Minibinder variants against a DUF3969 family protein

The binder covers a mostly helical surface of a DUF3969 family protein from Enterobacterales, where acidic side chains lie among hydrophobic, aromatic and a few basic ones. Every structure and outcome here comes from computational prediction, and none was measured.

Target sequence: MKNDMSVIVSMLCKKTPKVMNLIQESLDIFIALRCSSVEEIMNDKTLLDDLNRYVNETLYDEMDLEYGSVIIKIVSNK

Starting binder, 90 residues: SLVQAGRAAWKRKFKPVLGRNREAREARDWQAVIALSRQLIPLLKEQIAVEEALGLTGPEDVDFLRRLNFNLTRMRNILYAAQMKARAQQ

Predicted complex (target, then binder):
Amino acid sequence: MKNDMSVIVSMLCKKTPKVMNLIQESLDIFIALRCSSVEEIMNDKTLLDDLNRYVNETLYDEMDLEYGSVIIKIVSNK
Amino acid sequence: SLVQAGRAAWKRKFKPVLGRNREAREARDWQAVIALSRQLIPLLKEQIAVEEALGLTGPEDVDFLRRLNFNLTRMRNILYAAQMKARAQQ
């Protein structure tokens, strides 16, 4: 059975395993702390904005990627 | 300046431990993540206290303190998650 939601990652920089792993980890932490599911983020623009800030600040601090290099979108598969 | 030298000295302590913490997270070595996170949190708390005592209001000073607080919150969350993952493996 396919998932109802997709997470799309748009990057201005090269996608490397280290960067992608850090993005996935940041998603997991954000969901655990701020919500119950990816669906809540799709339905709440404030949560989506907070997620994007969290991910970009993490990448800036850990990987020296310029703020705004990554944009996270969540879309319904249906 | 003495302020900038202090920040640089602090970064030279902090960045390598953060790198090791990230490597441990990638390896799913949750015990190492716990130990390294417990080293990082005091480093952040110490530098936050220094910056608060300085009370500097320039944009770069405000930004540095904000990032220290962001990292403290993030590191506490990483520690908690690693503790939960270590328990789940037992």

Each variant carries a mutation in the binder and is compared with the parent, the best design up to that point. The starting binder is the first parent.

1. Q: R25->Y replaces a helix 1 arginine that forms salt bridges with target E25 and E62. If I drop it from the panel, would I miss a better binder? A: No, drop it; predicted binding declines. The variant cannot be placed reliably on the target. A neutral ring is presumably a poor substitute for a positive charge between glutamates.

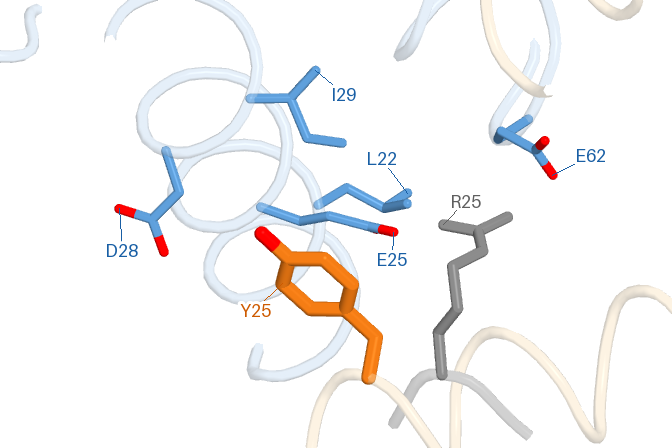
R25->Y near target E25 and E62, with the old side chain gray, the new one orange and target residues blue. Each close-up shows one of several predicted models, with close polar atoms joined by dashes; the text counts only contacts that most of the models share.

2. Q: Binder R22, in helix 1, lies against target E62 and M63, pairing with the charge of E62 and hydrogen bonding to its backbone. How would R22->K change engagement? A: It weakens modelled engagement. No dependable bound arrangement emerges, so contacts cannot explain why, but keeping the positive charge appears insufficient.

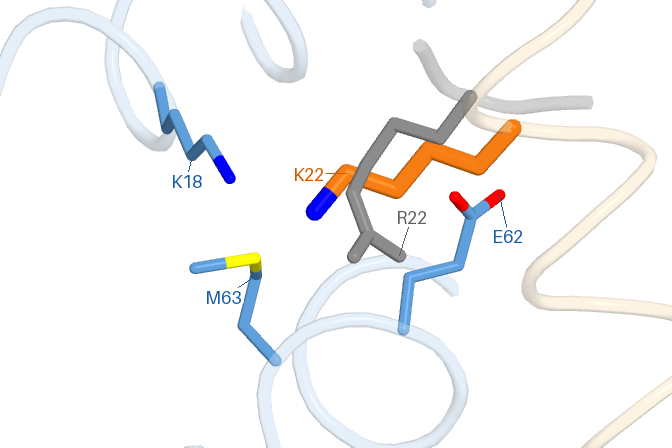
R22->K beside target K18, E62 and M63.

3. Q: Is R22->F, which replaces that same arginine beside target E62 and M63, expected to increase affinity? A: No; little change is expected. The phenylalanine rests against target K18 and L22 instead. This nonpolar contact may offset the lost polar ones in a way that lysine cannot.

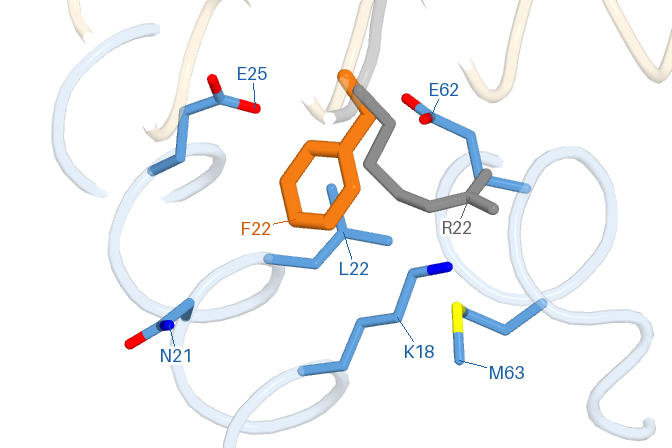
R22->F with target K18, L22, E62 and M63.

4. Q: Binder N71, in helix 3, hydrogen bonds to target D61. True or false: with N71->T, the binder no longer binds as well as the parent. A: False; it is predicted to bind about as well. Threonine keeps the hydrogen bond, which probably explains the tolerance. Nearby, binder R67 shifts its salt bridge from target D61 to E57.

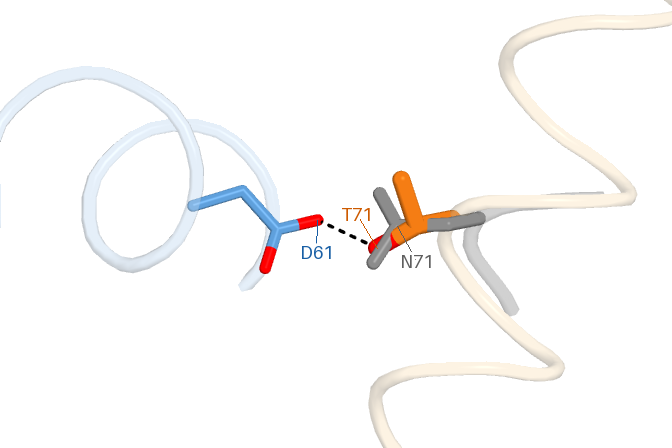
N71->T next to target D61.

5. Q: R25->K puts lysine in place of the arginine bridging target E25 and E62. Is this variant an improvement over the parent? A: No, it is a predicted step backward. Its position on the target is too uncertain to read contacts from. Arginine's broad guanidinium group may span the glutamates better than lysine's compact amine.

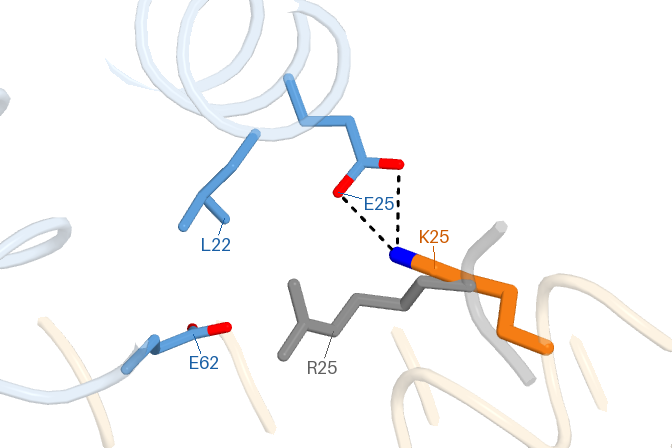
R25->K with target L22, E25 and E62.

6. Q: Binder K15, in helix 1, hydrogen bonds to the backbone of target D61. Would leaving out K15->N mean missing a better binder? A: No, leave it out; computed binding declines. The complex is poorly defined, though one possibility is that asparagine is too short to reach that backbone.

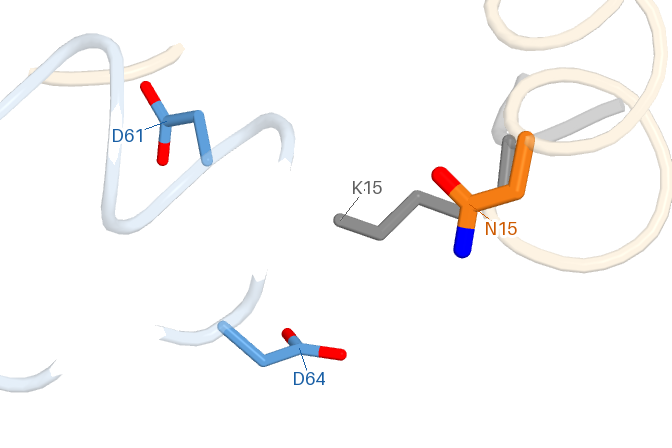
K15->N near target D61 and D64.

7. Q: Binder R74, in helix 3, forms salt bridges with target E25 and E62, rests on target Y54 and hydrogen bonds to target T58. What would R74->K do to engagement? A: It is predicted to weaken it. No trustworthy placement results. Lysine probably cannot reproduce arginine's combination of flat packing surface and widely spread hydrogen bond donors.

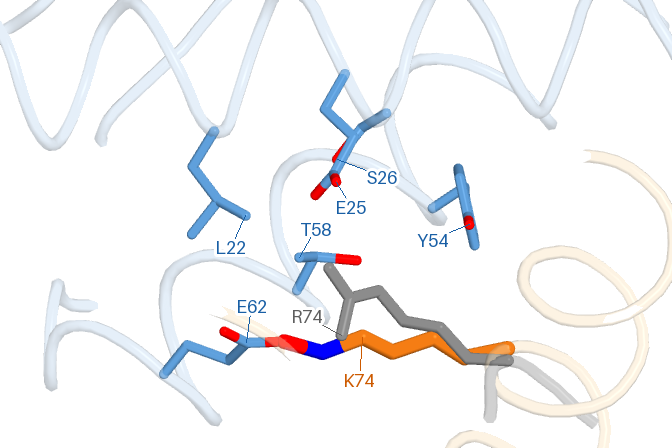
R74->K among target E25, Y54, T58 and E62.

8. Q: Binder N77, in helix 3, touches target L33. Is N77->D expected to raise affinity? A: Yes, a large increase is expected, and this variant becomes the parent. The aspartate forms a salt bridge with target R34, hydrogen bonds to target Y54 and sits against target I29 and L33. Binder Y80 also settles onto target L33. The likely reason is that a side chain of nearly unchanged size now complements a positive charge on the target.

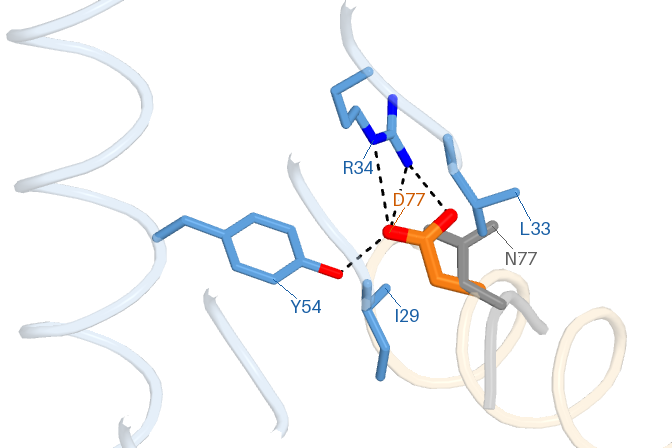
N77->D with target I29, L33, R34 and Y54.

9. Q: D77->E lengthens the acid that contacts target I29, L33, R34 and Y54. True or false: this variant binds less well than the parent. A: True, according to the prediction. Glutamate keeps the salt bridge and hydrogen bond but loses contact with target I29. The site seems to reward a compact fit as well as a negative charge.

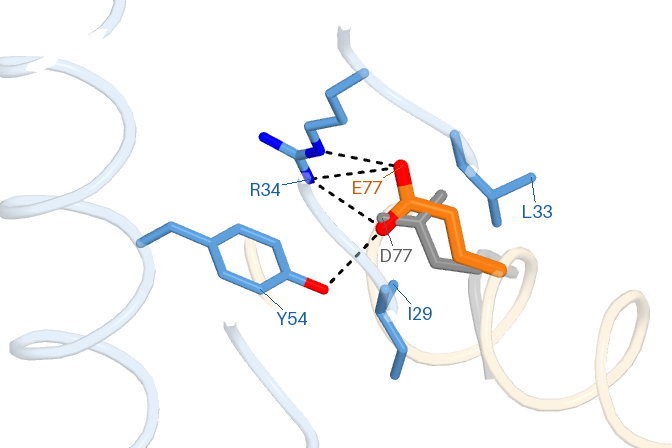
D77->E with target I29, L33, R34 and Y54.

10. Q: Binder A81, in helix 3, makes no consistent contact with the target. Does A81->Y improve on the parent? A: Yes, predicted binding improves, and the mutation is carried forward. The tyrosine lies against target I29 and A32, probably covering nonpolar surface beyond alanine's reach. The gain comes even though binder R74 loses its salt bridge with target E25.

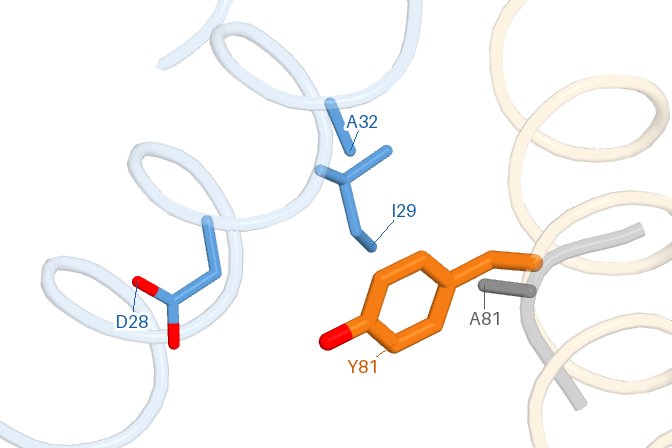
A81->Y beside target D28, I29 and A32.

11. Q: Y81->V exchanges the ring on target I29 and A32 for a small branched side chain. If I skip it, would I miss a better binder? A: No, predicted binding is about the same, and the parent keeps tyrosine. Valine only grazes target I29 and L33, while binder D77 gains packing against target I29. That may compensate, so the ring's own contacts are probably not the whole explanation for its advantage over alanine.

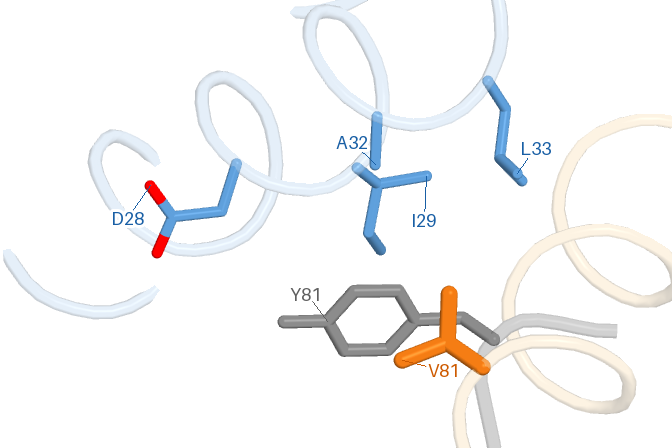
Y81->V near target I29, A32 and L33.

12. Q: In the current parent, binder R25 still pairs with target E25 and E62. How would R25->Y change engagement now? A: It weakens computed engagement. Tyrosine touches target E25 but forms neither salt bridge, and binder L18 and R74 lose their packing against target E62. Binder R22 picks up a salt bridge with target E25, apparently without making up the loss.

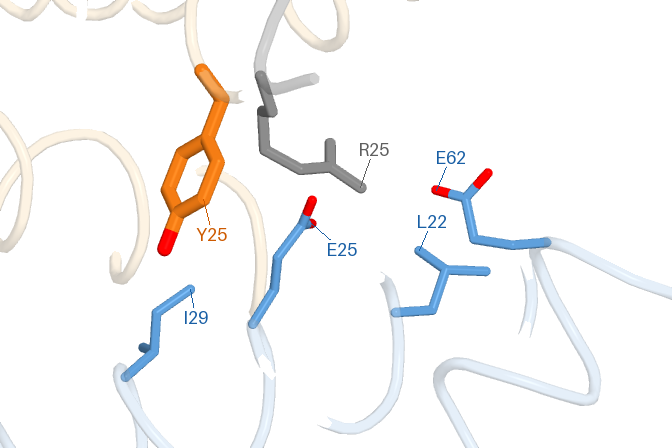
R25->Y with target L22, E25, I29 and E62.

13. Q: Is R25->K, again replacing the arginine between target E25 and E62, expected to increase this parent's affinity? A: No; a large decrease is expected. Lysine holds on to target E25 but loses E62. Both replacements tried here give up that link, which suggests that arginine's value lies in reaching both glutamates. The contacts do not explain why lysine costs more than tyrosine.

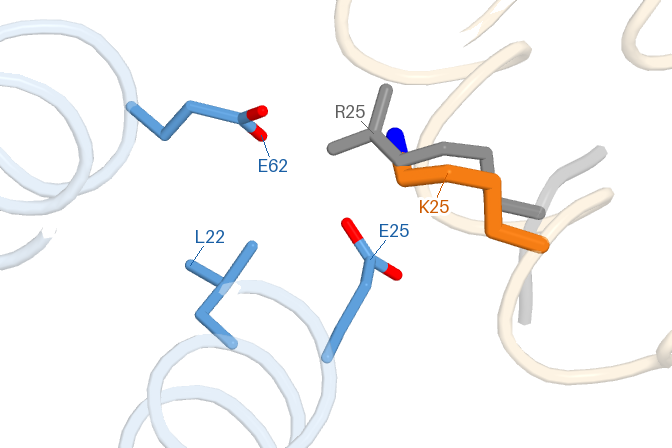
R25->K near target L22, E25 and E62.

14. Q: Binder K85, late in helix 3, has no lasting contact with the target. True or false: with K85->Q, binding falls below the parent's. A: False; modelled binding is about equal. Glutamine also stays clear of the target, so the charge here probably matters little.

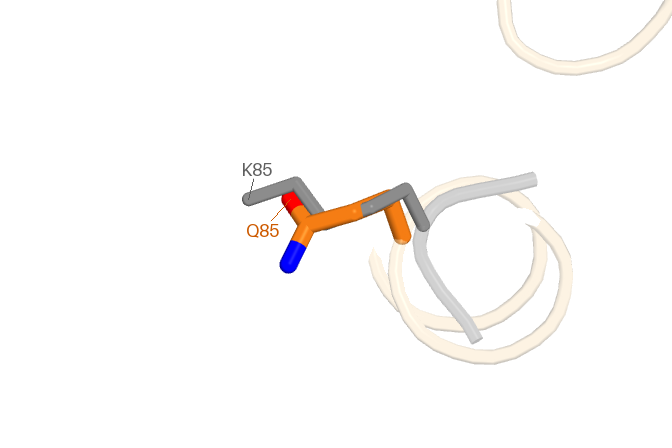
K85->Q, with no target residue close enough to draw.

15. Q: Binder F14, in helix 1, does not consistently touch the target. Is the F14->Y variant an improvement over the parent? A: Yes, it is a predicted improvement and becomes the parent. The tyrosine rests against target D61 and hydrogen bonds to it, making the added hydroxyl the likely cause. Binder L18 also meets target D61 and binder F70 reaches target R53, although some polar contacts disappear, including the hydrogen bond from binder N71 to target D61.

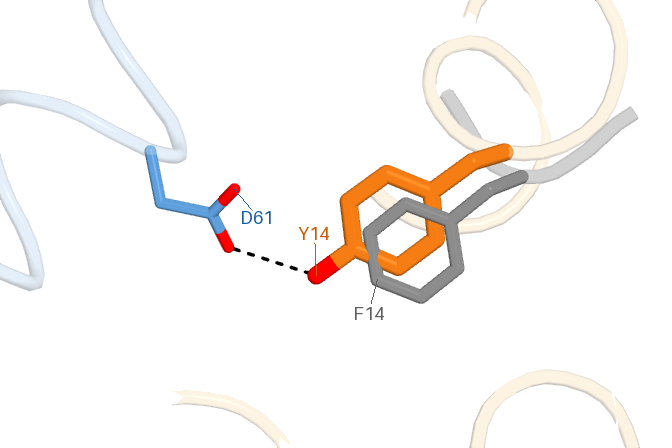
F14->Y next to target D61.

16. Q: Binder T73, in helix 3, only brushes target R34. Would dropping T73->G from the panel cost me a better binder? A: No, it is expected to bind about the same. Glycine's contact with target R34 is just as marginal, suggesting that the threonine side chain adds little to the interface.

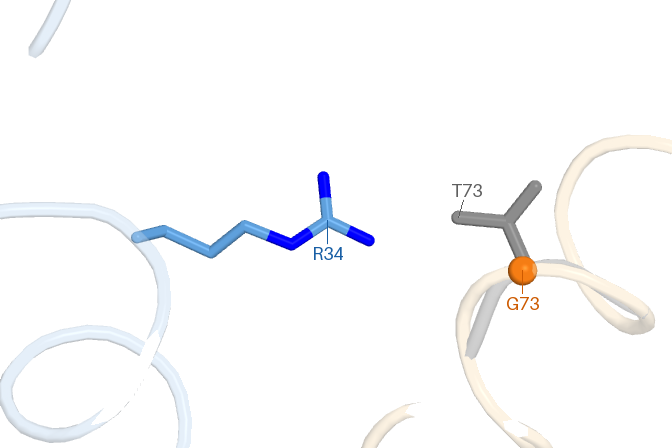
T73->G near target R34.

17. Q: Binder Q47 sits in helix 2 and has no regular partner on the target. How would Q47->R affect engagement? A: It leaves predicted engagement essentially unchanged. Arginine finds no partner either, probably because it is too far from the target's acidic residues.

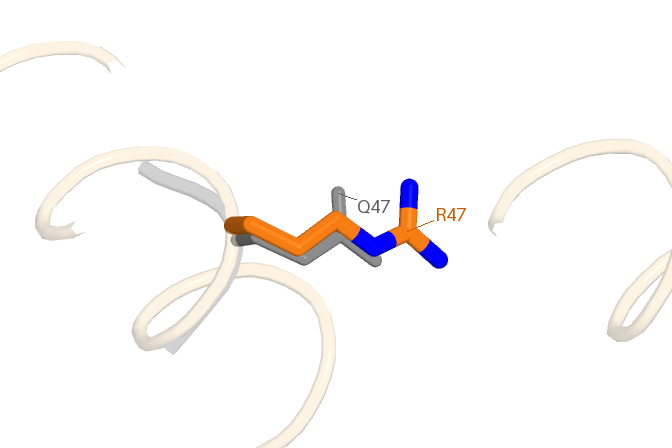
Q47->R, with no target residue near enough to show.

18. Q: Binder F70, in helix 3, lies against target R53, Y54 and E57. Is F70->K expected to increase affinity? A: No; a decrease is expected. Lysine touches only target E57, without forming a salt bridge. Despite the nearby acid, this spot seems to suit a broad ring that can cover the target's tyrosine and the nonpolar stems of its neighbours.

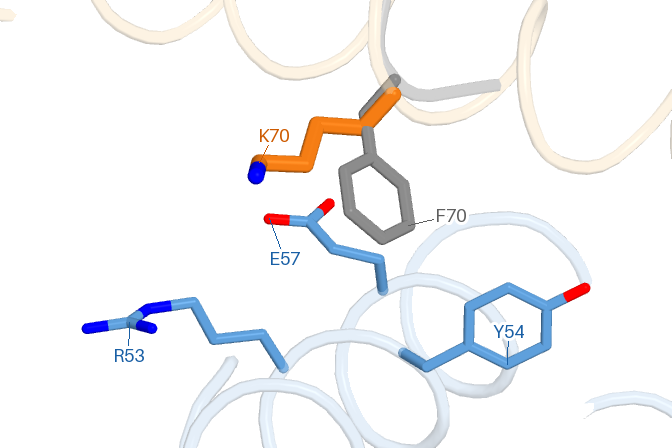
F70->K with target R53, Y54 and E57.

The best design overall is variant 15, which carries F14->Y + N77->D + A81->Y. It is predicted to bind far better than the starting binder, and its interface is modelled with confidence.

Final sequence: SLVQAGRAAWKRKYKPVLGRNREAREARDWQAVIALSRQLIPLLKEQIAVEEALGLTGPEDVDFLRRLNFNLTRMRDILYYAQMKARAQQ

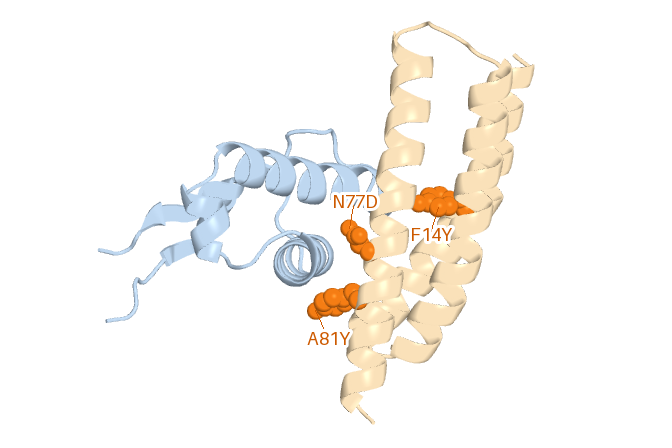
The whole final complex, with the target pale blue, the binder pale orange and side chains that differ from the start as orange spheres.

The predictions favor a binder that meets this target with helices 1 and 3. Facing the acidic patch of target E25, D61, E62 and D64, they favor arginine at binder positions 25 and 74, lysine at 15, and a tyrosine at 14 that hydrogen bonds to target D61. Binder position 22 accepts arginine or phenylalanine, and 71 accepts asparagine or threonine.

Across the rest of the site, they favor a short acid at binder position 77 for target R34 and Y54, phenylalanine at binder 70 over target R53, Y54 and E57, and tyrosine or valine at binder 81 near target I29. The mutations tried at binder positions 47, 73 and 85 make little predicted difference. The changes to avoid in the binder, on this computed evidence, are lysine at 22, 25, 70 or 74, tyrosine at 25, asparagine at 15 and the longer acid at 77.